Antibody Fv variants against a YbjN domain-containing protein

The target was a YbjN domain-containing protein from Bacteroidota, or possibly one domain of it. Its sequence was: MDLNELMKKYADHIGGQYTQYDPDHSIIIIPVSGGRFQTVLGTVKKNELYNRKLIVLHSKVCSSSTSIDYKMLLEQTAFFNYCRFVIDQNYLQIEAVAAVDTLSEDTIKEMLQEVANLADQYEMKLTGSDIH

The site covered several strands, an adjoining loop and the end of a helix near the C-terminus. The binder was an antibody Fv with this starting sequence: VH: EVQLVQSGAEVKKPGSSVKVSCKASGYTFSAYFTSWVRQAPGQGLEWMGVIVPWGSFINYAQKFQGRVTITADESTSTAYMELSSLRSEDTAVYYCARQDKRGPTYLQYWGQGTLVTVSS VL: NFMLTQPHSVSESPGKTVTISCTRSSGNIDLVPVQWYQQRPGSAPTTVIYENSKRPSGVPDRFSGSIDSSSNSASLTISGLKTEDEADYYCQSSFGIHSPLVFGGGTKLTVL

Every structure and binding outcome here came from prediction, and none was measured. H: and L: mark the binder's heavy and light chains, each numbered sequentially, and target residues have no prefix. Each design made one change to the template, meaning the best design up to that point.

Changing K to L at position H:101, in CDR-H3, was predicted to improve binding. Both side chains lay against the target's I27, so the difference probably came from the character of that contact. Leucine could cover a nonpolar surface without bringing along a charge that prefers water. This design became the template.

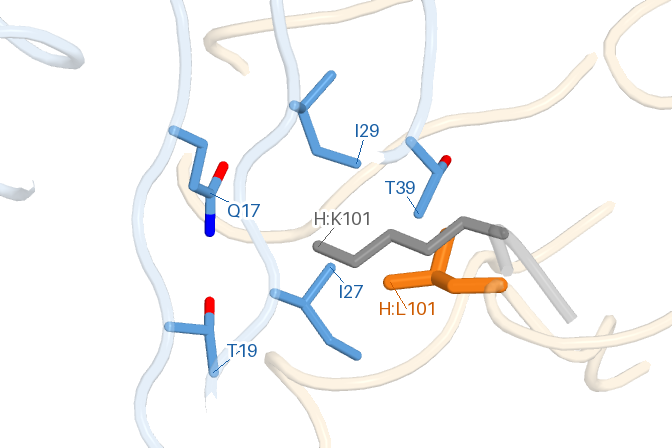
K to L at position H:101 beside I27, I29 and T39, with the old side chain gray, the new one orange and target residues blue. Dashes in these pictures mark polar contacts in a single prediction; the description keeps to bonds found in a majority of the models.

The next design examined F to E at position L:95, in CDR-L3, and modelled binding was essentially unaffected. Glutamate gave up the ring's contact with G128 but kept the backbone hydrogen bond to T127, while H:S30 gained a backbone hydrogen bond to Q17. The ring appeared to contribute little, and the template stayed as it was.

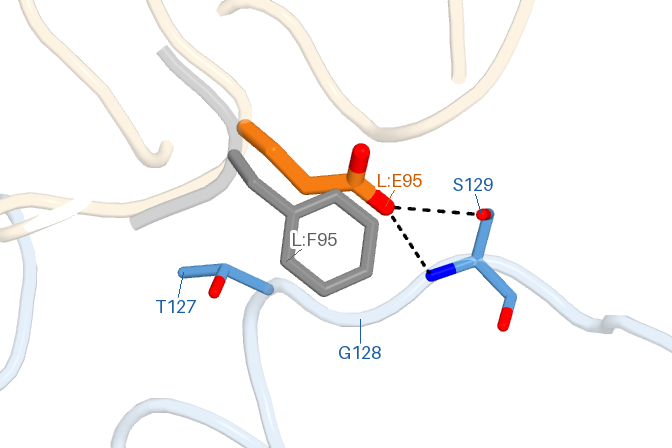
F to E at position L:95, shown with T127, G128 and S129.

With E to F at position L:51, in CDR-L2, predicted affinity was lower than the template's. Glutamate had both rested against Y91 and hydrogen-bonded to it. Phenylalanine touched S63, N90 and Y91, and H:F57 picked up P31, but the hydrogen bond was gone. Wider contact with this polar patch apparently did not repay that loss, so glutamate was retained.

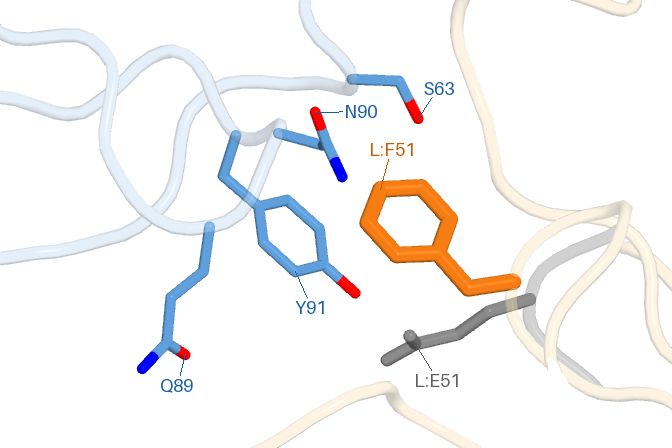
E to F at position L:51, shown with S63, N90 and Y91.

By the model's reckoning, F to Y at position H:33, in CDR-H1, made a weaker binder than the template. Packing against F37 gave way to a hydrogen bond with T39, and H:G103 gained a backbone hydrogen bond to K60. The aromatic contact was probably worth more, since a hydroxyl must shed water to bond within an interface. The change was dropped.

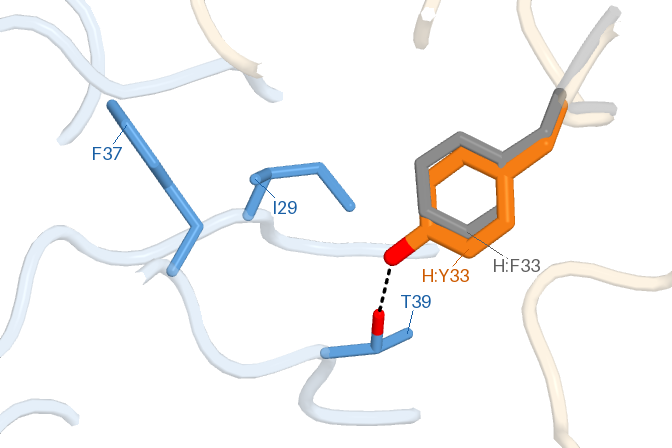
F to Y at position H:33, shown with I29, F37 and T39.

A design with A to T at position H:31, also in CDR-H1, was expected to bind about as tightly as the template. Alanine had touched Y21 and made a backbone hydrogen bond to it, whereas threonine leaned on T19. L:E51 also lost its packing against Y91. The contacts did not show why these losses cost so little, and alanine stayed.

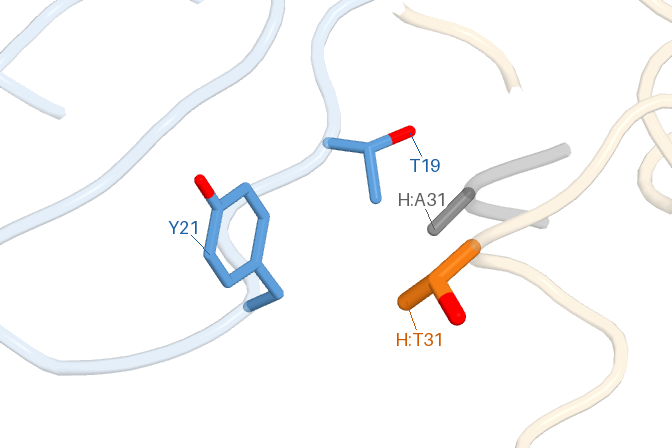
A to T at position H:31, shown with T19 and Y21.

The design carrying L to Y at position L:31, in CDR-L1, was a weaker predicted binder than the template. Leucine had nestled among C62, I68 and T127, with its backbone hydrogen-bonded to that of S63. Tyrosine kept all of this except C62 and reached S65, S67 and L126, while H:L101 gained a backbone hydrogen bond to T39. The longer, more polar ring may have fitted the recess less well despite touching more of the target. Leucine was kept.

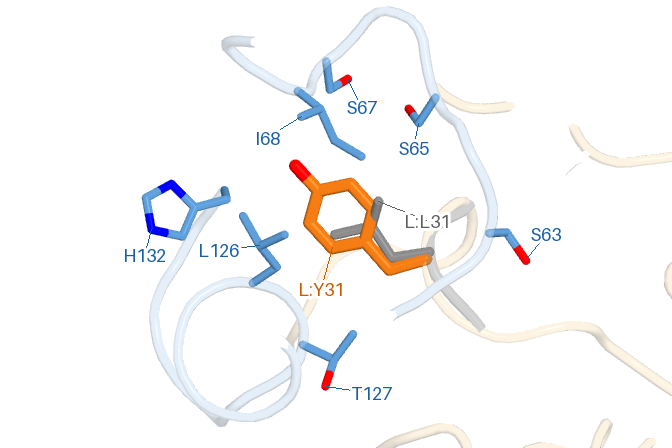
L to Y at position L:31, shown with S63, S65, S67, I68, L126 and T127.

Changing S to H at position L:26, in CDR-L1, produced no appreciable change in computed binding. Neither residue held a lasting contact with the target, which likely explained the indifference. The template was left alone.

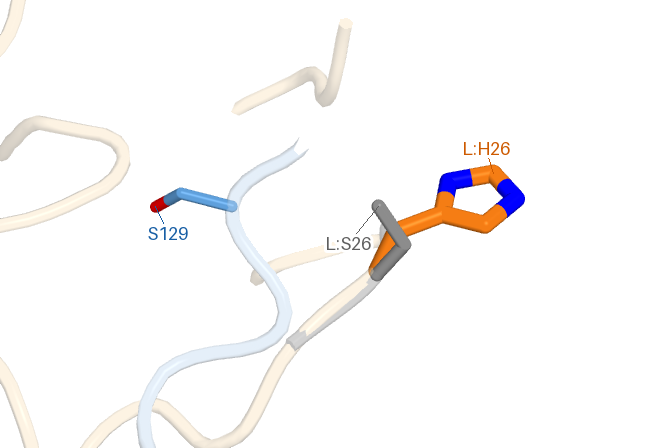
S to H at position L:26, shown with S129.

When I to L at position L:97, in CDR-L3, was examined, predicted binding was much the same. Both isomers lay against K60, C62 and Y91 and made a backbone hydrogen bond to E123. Leucine also reached V61, and H:L101 gained a backbone hydrogen bond to T39. Either aliphatic shape seemed adequate, and isoleucine remained.

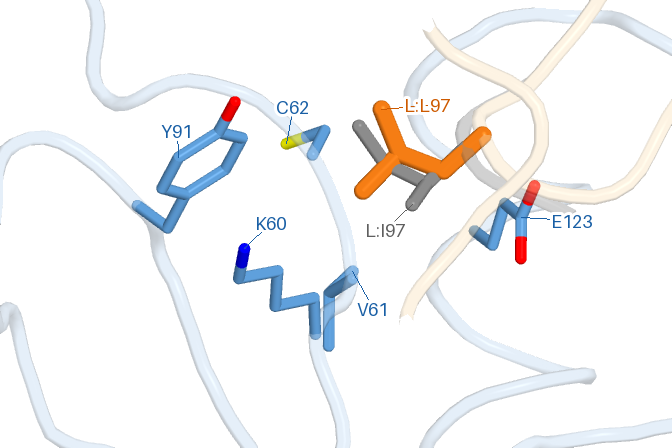
I to L at position L:97, shown with K60, V61, C62, Y91 and E123.

With R to W at position H:102, in CDR-H3, predicted affinity was higher than the template's. Arginine had contacted Y21, I27 and L41. Tryptophan let go of I27, kept Y21, L41 and the backbone hydrogen bond to K60, and spread across H58, S59, K60 and Q93. Next door, H:D100 gained packing and a hydrogen bond with Y21, and farther off H:F57 met P31. The broad indole probably covered the strands better, and removing a positive charge near K60 may also have helped. This design became the template.

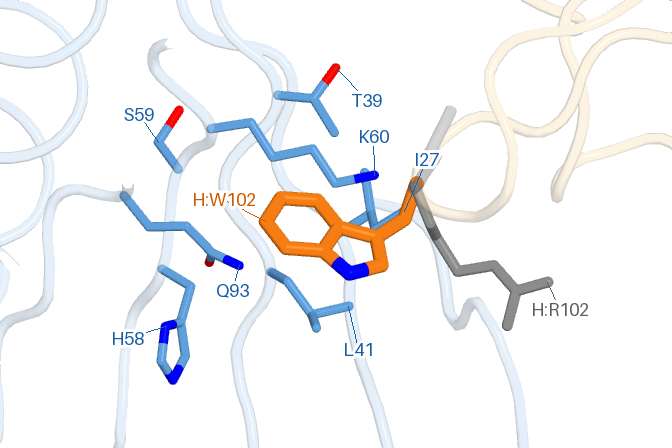
R to W at position H:102, shown with I27, L41, H58, S59, K60 and Q93.

The model rated F to Y at position L:95 about level with the template. Phenylalanine in this template rested on I131. Tyrosine kept that contact and added packing and a backbone hydrogen bond with S129, while L:P100 also reached I131. As with glutamate earlier, the position seemed tolerant, and phenylalanine stayed.

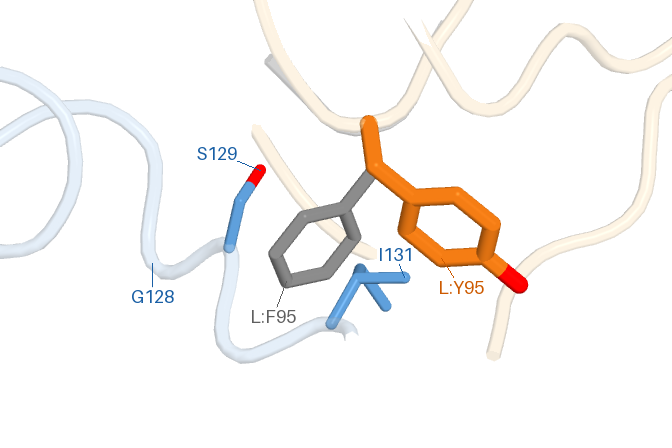
F to Y at position L:95, shown with G128, S129 and I131.

A design with G to D at position H:103, in CDR-H3, was expected to bind more tightly than the template. Glycine had only grazed Y21 and K60, whereas aspartate formed a salt bridge with K60. L:H98 also gained contacts with F37 and E123. Giving the target's lysine an oppositely charged partner was the likeliest source of the benefit, and the change was carried forward.

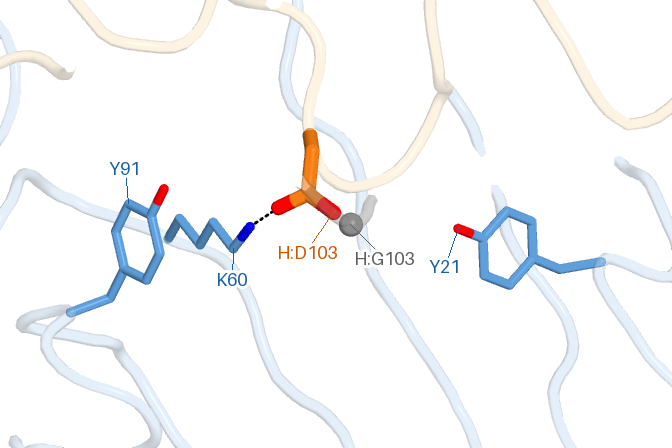
G to D at position H:103, shown with Y21, K60 and Y91.

The design carrying L to E at position H:101 was a weaker predicted binder than the template. Glutamate preserved leucine's contacts with I27 and I29 and its backbone hydrogen bond to T39, and added a hydrogen bond to Y21. However, H:D100 and H:W102 both lost their hold on Y21, although H:F57 gained G35 and R36. With lysine also ranked below leucine, the two isoleucines appeared to disfavor a charged neighbor of either sign. Leucine was retained.

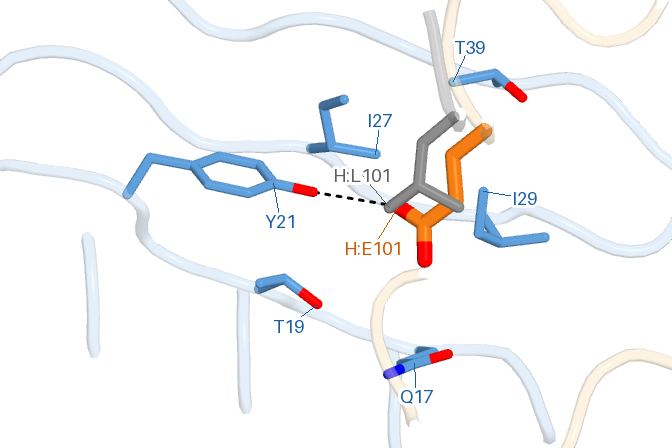
L to E at position H:101, shown with Y21, I27, I29 and T39.

Changing P to F at position L:33, in CDR-L1, was predicted to cause a large loss of binding. Proline had sat against Y91, and phenylalanine extended to S63 and N90 as well. L:N28 and L:D30 gained backbone hydrogen bonds to D130 and S63, respectively, but L:L31 lost C62, and both H:F33 and H:L101 lost I29. Effects on both chains suggested that the added bulk, or the loss of proline's backbone restraint, had shifted how the Fv sat. Proline was kept.

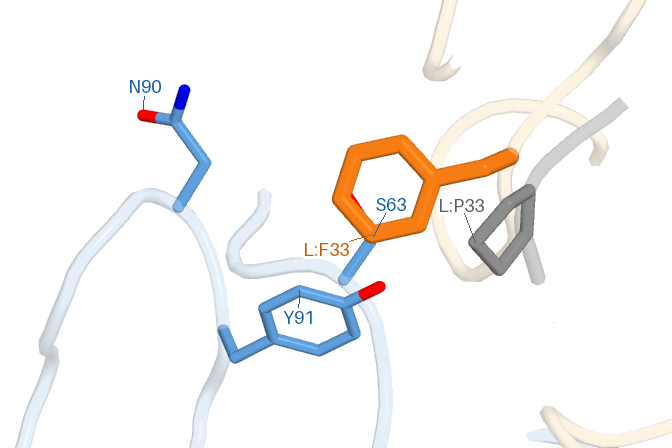
P to F at position L:33, shown with S63, N90 and Y91.

Another design examined G to D at position L:96, in CDR-L3, and modelled binding was diminished. Glycine had scarcely met E123 and T127. Aspartate pressed against both, placing its negative charge near that of E123, and the two probably repelled each other. H:F33 and H:L101 lost I29 and L:H98 lost its packing on Q38, though H:W54 gained a hydrogen bond to Q17. The change was dropped.

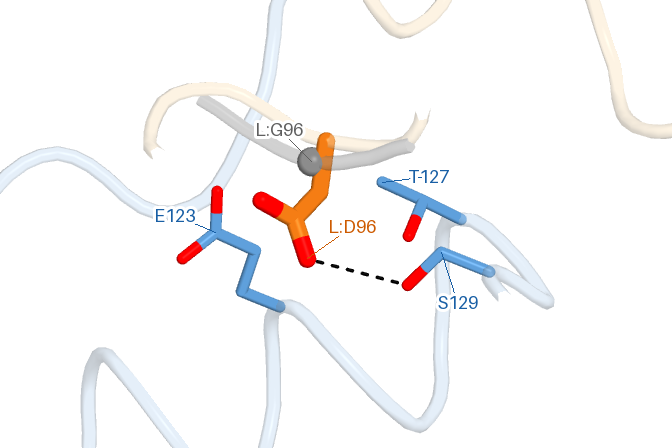
G to D at position L:96, shown with E123, T127 and S129.

The best design overall combined K to L at position H:101, R to W at position H:102 and G to D at position H:103. It was predicted to bind far better than the starting Fv, and its interface was modelled with confidence. Its sequence was: VH: EVQLVQSGAEVKKPGSSVKVSCKASGYTFSAYFTSWVRQAPGQGLEWMGVIVPWGSFINYAQKFQGRVTITADESTSTAYMELSSLRSEDTAVYYCARQDLWDPTYLQYWGQGTLVTVSS VL: NFMLTQPHSVSESPGKTVTISCTRSSGNIDLVPVQWYQQRPGSAPTTVIYENSKRPSGVPDRFSGSIDSSSNSASLTISGLKTEDEADYYCQSSFGIHSPLVFGGGTKLTVL

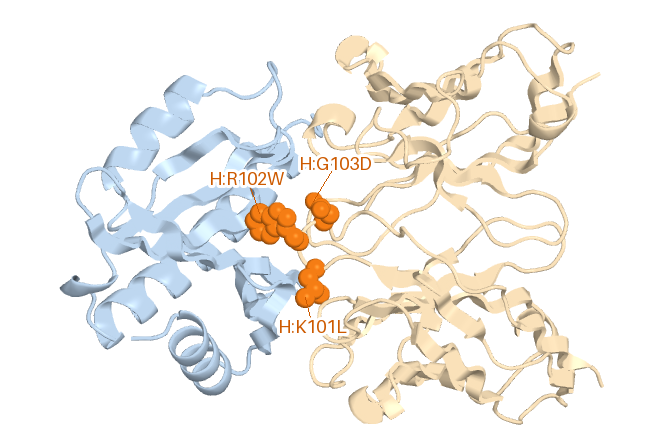
The whole final complex, with the target pale blue, the binder pale orange and the side chains that differ from the start as orange spheres.

Against this target, the predictions favored a CDR-H3 matched to the strands: a nonpolar side chain at H:101 over I27 and I29, a broad aromatic at H:102 spanning Y21, L41 and H58 to K60, and an acid at H:103 paired with K60. Around that core they preferred phenylalanine at H:33 against F37, leucine at L:31 among C62, I68 and T127, and proline at L:33 with a hydrogen-bonding glutamate at L:51 beside Y91. Either isoleucine or leucine served at L:97, and H:31, L:26 and L:95 tolerated the changes tried.

The predictions disfavored charge at H:101, an added hydroxyl at H:33, an acid in place of glycine at L:96 near E123, and aromatic rings at L:31, L:51 and especially L:33. Extra contacts alone were a poor guide, and the favored side chains were those that suited the local charge and polarity while leaving their neighbors' packing intact.